# A nanobody against a Sutterella wadsworthensis LysR family substrate-binding protein

Target sequence: MTPEAVLTGEADLGLIGGIRELSPAYRTKLELVQFVEDRHVVILPRDSSAAQQFKNRPILFAELLNLRFAALTDASPMTAAMKERALAAGFRFEPIIEAPSFSLLVELVARGPLAAVVPASAVPPNAPVEVRELEDSWAARPLAFVLPKARPALPSAIDFVEFALRTQKR

Starting nanobody sequence: QVQLQESGGGLVQAGGSLRLSCAVSGIDFRKTNVYWYRQAPGKQRELVAIIDLFGDTYYADSAKGRFTISRDNTKNTVYLQMDNLKPEDTAVYYCNARILSDSYWGQGTQVTVSS

Predicted starting complex, target first:
Amino acid sequence: MTPEAVLTGEADLGLIGGIRELSPAYRTKLELVQFVEDRHVVILPRDSSAAQQFKNRPILFAELLNLRFAALTDASPMTAAMKERALAAGFRFEPIIEAPSFSLLVELVARGPLAAVVPASAVPPNAPVEVRELEDSWAARPLAFVLPKARPALPSAIDFVEFALRTQKR
Amino acid sequence: QVQLQESGGGLVQAGGSLRLSCAVSGIDFRKTNVYWYRQAPGKQRELVAIIDLFGDTYYADSAKGRFTISRDNTKNTVYLQMDNLKPEDTAVYYCNARILSDSYWGQGTQVTVSS
Repeated sequence: MTPEAVLTGEADLGLIGGIRELSPAYRTKLELVQFVEDRHVVILPRDSSAAQQFKNRPILFAELLNLRFAALTDASPMTAAMKERALAAGFRFEPIIEAPSFSLLVELVARGPLAAVVPASAVPPNAPVEVRELEDSWAARPLAFVLPKARPALPSAIDFVEFALRTQKR
Repeated sequence: QVQLQESGGGLVQAGGSLRLSCAVSGIDFRKTNVYWYRQAPGKQRELVAIIDLFGDTYYADSAKGRFTISRDNTKNTVYLQMDNLKPEDTAVYYCNARILSDSYWGQGTQVTVSS
């Protein structure tokens, strides 16, 4: 659901993954309530030279550009951010293989000499991959609820947001 | 021919400062990620700091708050400013430049911190 839909009244509640992607005009007219961070991690093949190189530390994105990597077929906000960053440095963003889902990316990394960037939640606890944090601050994208500012929010939308926030805190 | 030349090492008293330099030639420096490692006698080589091609940095716990890595793309040089030096910082310091699958090492420069 887009921020525009909430502004125009077509929706009572929205969820966005990147506050900086929201135009300044919308940011002044909508209420944003941070919910959770959409944290992404780098996954590497178990026992690979890359896994040894990055043992016990996070990876900088520029280091990922020197690896063979797999990415989603469809652009996500995270894939778009990675592509934008690579182009700014004069690199082409050229994954060796594209996959339609995060679960398939995990399978590809488990079986090949490839890296990938996936949400932390997409990695099964027993997956045969090594996980490394991504050091760059732009890799953690806060998720935020979007509510109208100029009109009363729907009581059920408020109740949902409050429930979600209490569950995230425990 | 790719060359990395470290300089700035030497003998310094505890609490003192040194600035190491790594001059890089023979590759496109603007596209390199540059690492400082150190190796004390009888110990494994360890990472100290990284500066990537974007200017983003990472510091090992032993270096945080005391060391600062920086780069000057007009001089093709990376610096490691080392402040509040301790005897435990005594080691040979190496720079390592990486671009794509290629990795290049300097010869190292000795840093000795006396108590």

The target was the LysR family transcriptional regulator substrate-binding protein of Sutterella wadsworthensis, possibly a single domain of it. The site centred on its helical residues F61, A62, L65, R85 and A89, bordered by polar E63 and N66 and by loop residues including R57, P58, L60, F91, E135 and D136. Both chains are numbered sequentially, without an antibody numbering scheme.

All structures and binding effects here were computed, and none was measured in an experiment. Each trial placed substitutions in the incumbent, the best nanobody so far, and was compared with it.

## CDR2 and the helical patch

Trial 1 combined I50S and F54Q and scored far below the starting design. The nanobody's I50 had rested on target L60, and its F54 on target F61, A62, R85 and A89. The variant had no reliable pose. Replacing two hydrophobic side chains with polar ones may have left this surface poorly covered.

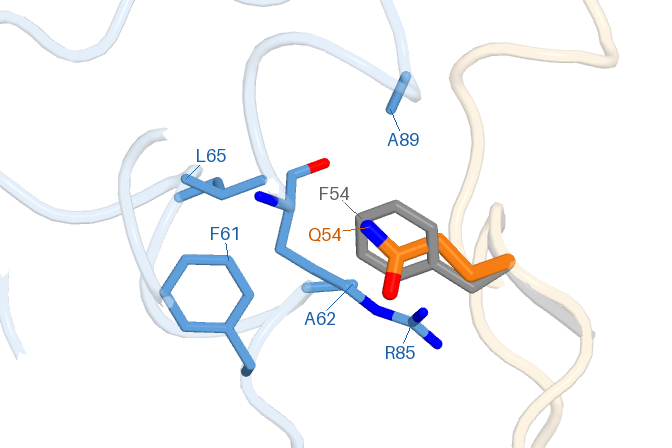
F54Q overlaid on the earlier pose near target F61, A62, R85 and A89, with the old side chain gray, the new one orange and target residues blue. These views use one predicted model apiece and draw its polar contacts as dashes; some don't hold up in repeat predictions, and the text doesn't count them.

In trial 2, F54H with Y58W was predicted to strengthen binding, and both were kept. H54 traded the phenyl ring's broad packing for a focus on target R85, lying against it and hydrogen bonding to its side chain and backbone. The larger W58 retained target R57 and P58 and also reached E135. In CDR3, L100 gained contact with target L65, and S101 took over from it in hydrogen bonding to target N66. Either substitution could have supplied the gain.

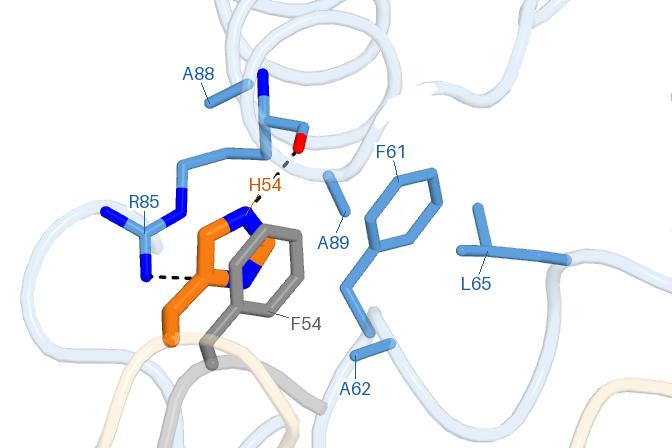
F54H beside target F61, A62, R85, A88 and A89.

H54N and D56N, in trial 3, scored far below the incumbent and left the placement uncertain. The nanobody's H54 had hydrogen bonded to target R85, and its D56 had formed a salt bridge with that arginine. Removing both ring and charge probably cost more than was gained by easing any repulsion from nearby target D136.

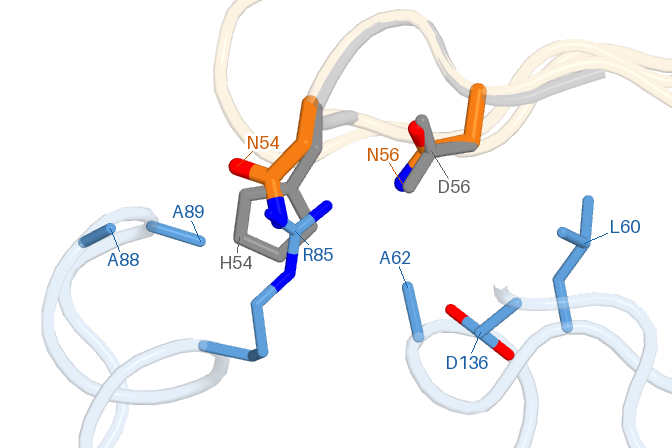
H54N and D56N overlaid on the earlier pose near target A62, R85 and D136.

## CDR1 and CDR2 near F91 and A62

Trial 4 paired K31L with H54E and was predicted to weaken binding sharply. In CDR1, K31 had lain against target G90 and F91. Glutamate at 54 might have paired with target R85, but no dependable pose emerged. It would also have added a third acid beside the nanobody's D52 and D56, near target D136, which may have been unfavorable.

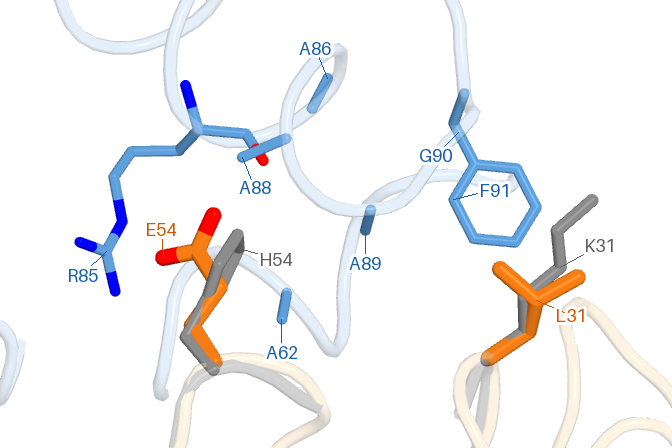
K31L and H54E overlaid on the earlier pose near target R85, G90 and F91.

K31L with D52E also scored far below the incumbent in trial 5, again without a trustworthy pose. The nanobody's D52 had fitted against target L60 and A62, close to D136, and a longer acid may have crowded that space. K31L was common to trials 4 and 5 but was never tested alone, so its part remained unclear.

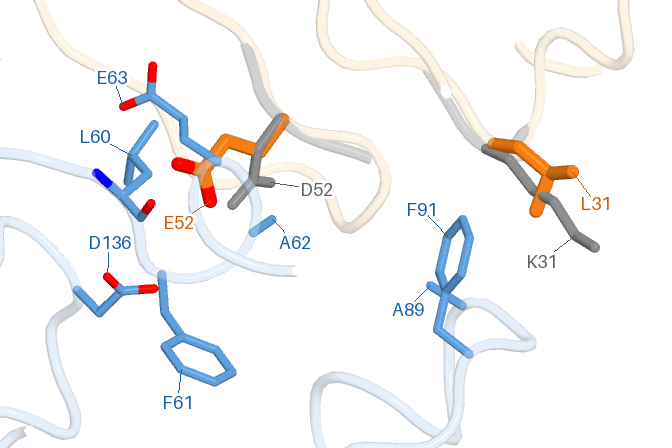
K31L and D52E overlaid on the earlier pose near target L60, A62, F91 and D136.

## CDR2 between R85 and D136

Trial 6 introduced L53Y and D56E, which scored above the incumbent and were carried forward. L53 had touched target A62, A89 and F91. Y53 left F91 but added L65 and R85, hydrogen bonding to the arginine's backbone as H54 lost its own bond there. E56 kept the salt bridge to target R85 and, though still near the like-charged D136, packed against it and hydrogen bonded to target S137. The longer reach of both side chains may have helped.

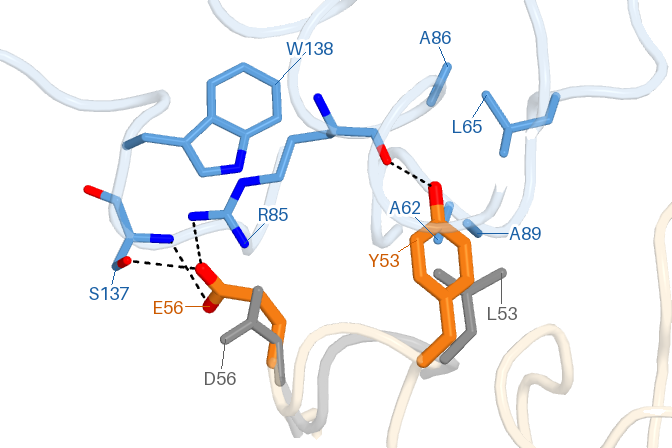
L53Y and D56E among target A62, L65, R85, A89 and S137.

In trial 7, Y53L with E56S was predicted to weaken binding greatly, and the variant could not be placed reliably. The incumbent's Y53 and E56 had both engaged target R85. This sequence differed from the trial 2 design only in having serine instead of aspartate at 56, which pointed to serine as the problem in that setting. It offered no charge and little packing surface.

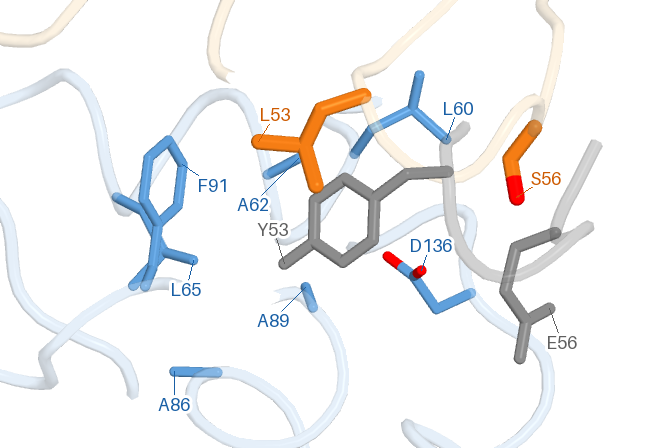
Y53L and E56S near target L60, A62, F91 and D136.

Trial 8 made three substitutions, H54W, E56T and W58Y, and scored far below the incumbent. W54 spread over target F61, A62, R85 and A89 without histidine's hydrogen bond. T56 gave up the salt bridge, touching target L60 and hydrogen bonding to D136 instead. Y58 contacted target R57 and P58 but not E135, and the nanobody's Y53 lost its bond to the R85 backbone. The new contacts looked reasonable and did not clearly explain so large a drop, though adjacent bulky rings at 53 and 54 may have competed for room.

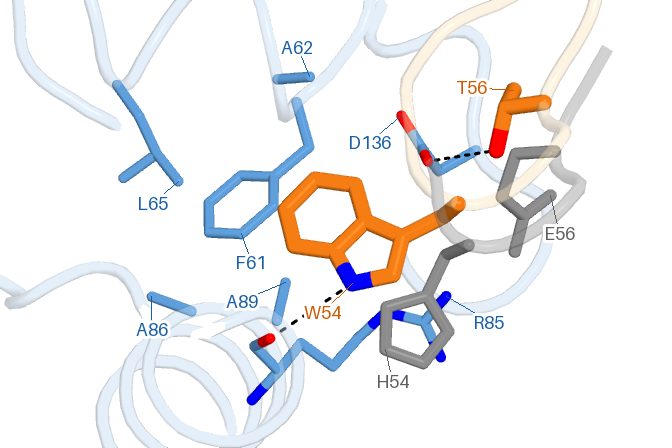
H54W and E56T near target F61, A62, R85, A89 and D136.

## The surface around A62 and L60

N33W and Y53V, in trial 9, were predicted to weaken binding severely. The nanobody's small N33 had sat against target A62 and hydrogen bonded to its backbone, while Y53 had spanned target A62, L65, R85 and A89. Tryptophan may have been too large and valine too short, but the pose was too uncertain to tell.

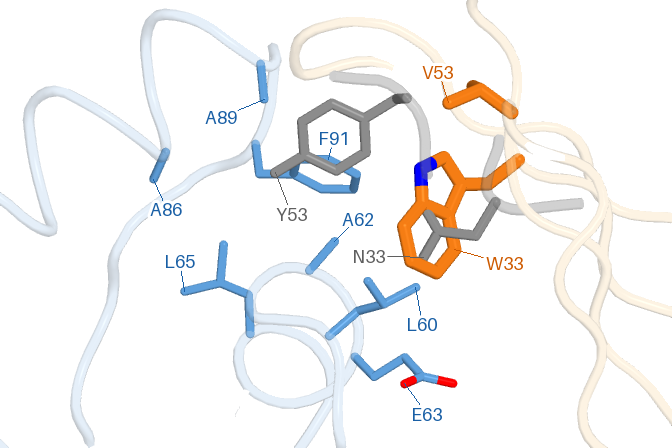
N33W and Y53V near target A62, E63, L65 and A89.

Trial 10 brought together I50M, Y53F and S101V and scored far below the incumbent, with no credible pose. F53 lacked the hydroxyl available for bonding to the backbone of target R85, and V101 lacked the one available for target N66. M50 put a flexible chain where a branched one had met target L60. Any of these could have contributed.

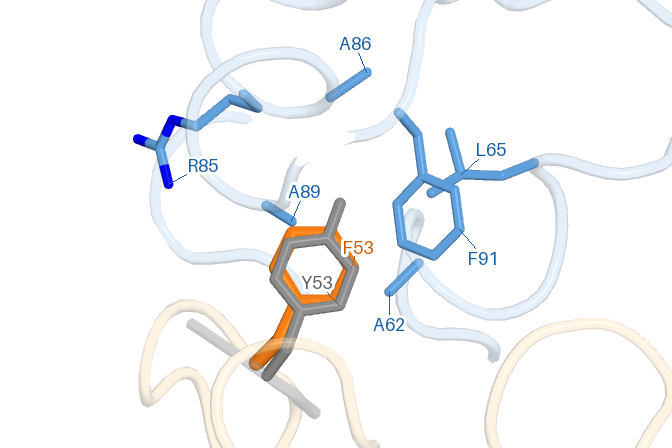
Y53F beside target A62, L65, R85 and A89.

In trial 11, Y53L, H54F and E56T scored above the incumbent, and all three were kept. L53 settled on target A62 and F91, while F54 covered target F61, A62, L65, R85 and A89. T56 packed against target L60, E135 and D136 and hydrogen bonded to D136, replacing an acid that had faced another acid. The nanobody's I50, D52 and W58 picked up target R57, L60 and P58 respectively, although CDR3 lost the bond from S101 to target N66.

Broad packing appeared to make up for the lost polar contacts with target R85. L53 and T56 had each appeared in a much poorer variant, so their value probably depended on their neighbors.

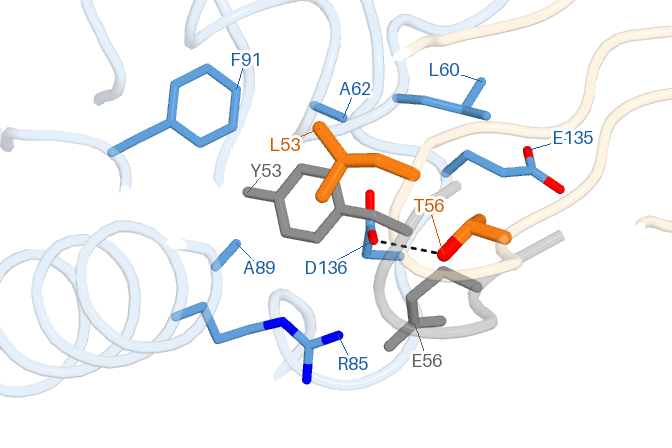
Y53L and E56T near target L60, A62, F91, E135 and D136.

## The helical patch and its rim

Trial 12 combined K31Q with T57Y and was predicted to weaken binding. Q31 kept lysine's contact with target F91 and added a hydrogen bond to the backbone of target G90. The nanobody's residue 57 only grazed target L60 and E135, whether threonine or tyrosine. These contacts did not account for the decline.

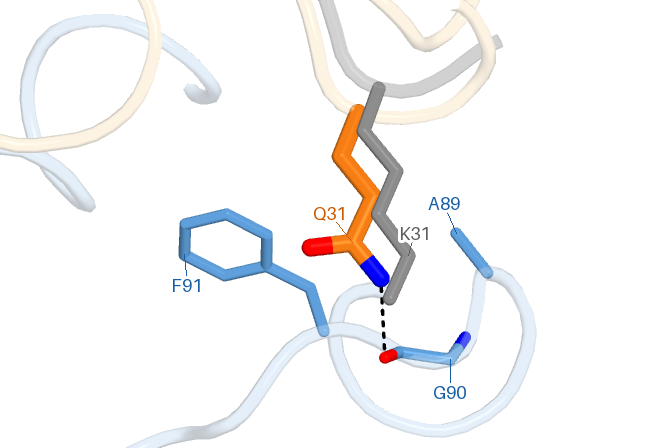
K31Q beside target A89, G90 and F91.

F54V with L100Y scored far below the incumbent in trial 13. V54 merely brushed target A89, leaving most of the helical patch it had covered as phenylalanine. Y100 kept leucine's contact with target F91 and gained a backbone hydrogen bond to N66, and the nanobody's L53 reached A89. Lost packing at 54 was the likelier cause, though it was not isolated.

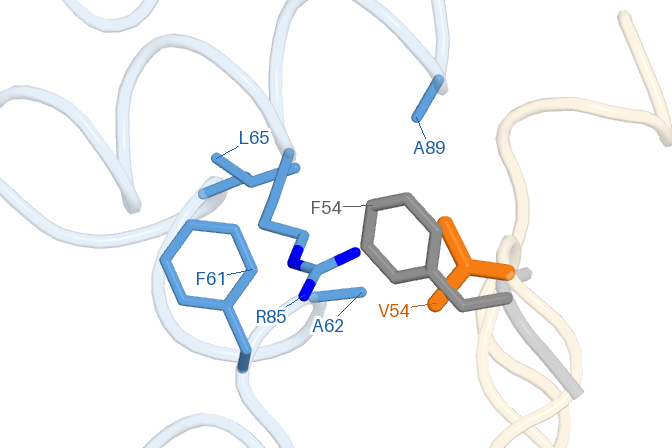
F54V facing target F61, A62, L65, R85 and A89.

For trial 14, N33S and F54M were predicted to weaken binding considerably. N33 by now only skimmed target A62, E63 and N66, and S33 skimmed A62 alone. M54 held target F61 and A89 but lost A62, L65 and R85. The nanobody's L53 gained target A89, while its I50 lost R57. Methionine seemed a poor replacement for a flat ring, despite being hydrophobic.

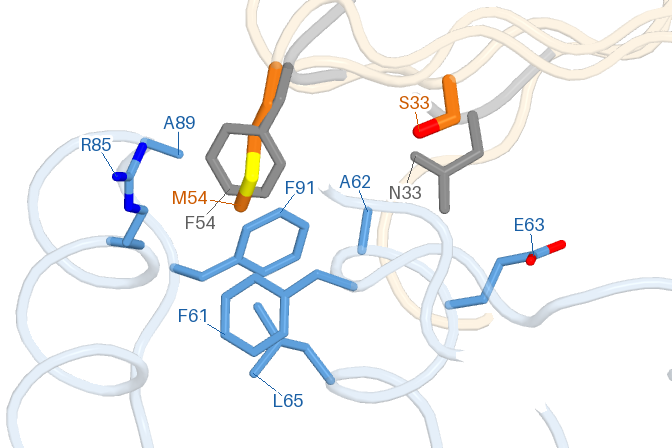
N33S and F54M near target F61, A62, E63, R85 and A89.

Trial 15, K31S with D52W, scored far below the incumbent and yielded no convincing pose. Serine removed most of the chain that had rested on target F91, and tryptophan may not have fitted where D52 met target L60 and A62.

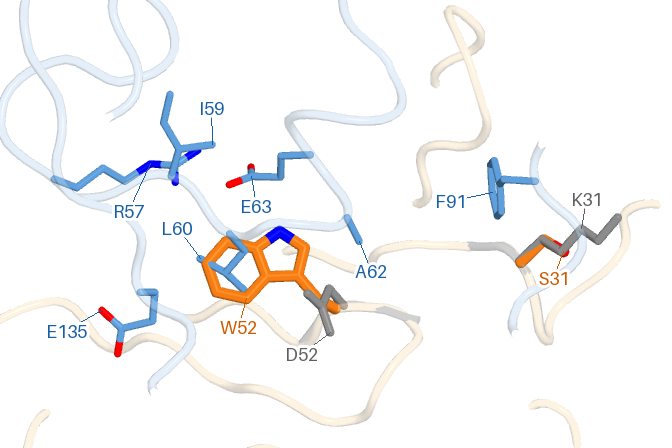
K31S and D52W overlaid on the earlier pose near target L60, A62 and F91.

## The complete interface

The trial 11 design was the best overall. It scored far above the start and had a confidently predicted interface. Positions 53 and 54 had returned to their original residues, leaving D56T and Y58W as the only net substitutions.

Final nanobody sequence: QVQLQESGGGLVQAGGSLRLSCAVSGIDFRKTNVYWYRQAPGKQRELVAIIDLFGTTWYADSAKGRFTISRDNTKNTVYLQMDNLKPEDTAVYYCNARILSDSYWGQGTQVTVSS

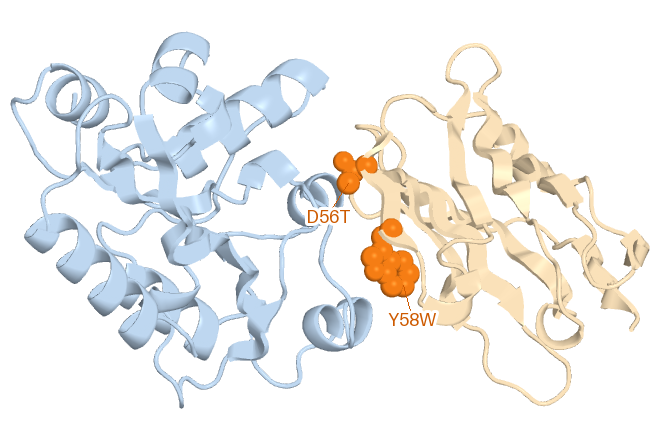
The final complex, with the target pale blue, the nanobody pale orange and side chains that differ from the start as orange spheres.

## What the target wants from a binder

The predictions favored an interface carried by CDR2. At binder position 54, they preferred a medium-sized aromatic ring, with phenylalanine covering target F61, A62, L65, R85 and A89 and leucine beside it at 53. Histidine at 54 with tyrosine at 53 was a lower-scoring, more polar alternative. Position 56 suited threonine bonding to target D136 or, in that alternative, an acid paired with target R85. Tryptophan at 58 lay over target R57 and P58.

Around this core, the best model kept I50 and a compact D52 against target L60, Y35 hydrogen bonded to target E63, framework L47 on target R57, and K31 and L100 on target F91.

The predictions argued against nonaromatic residues or tryptophan at 54, serine at 56, larger side chains at 52, and replacing K31 or I50. Most of these were tested only alongside other substitutions, so they are cautions about combinations more than rules for single positions.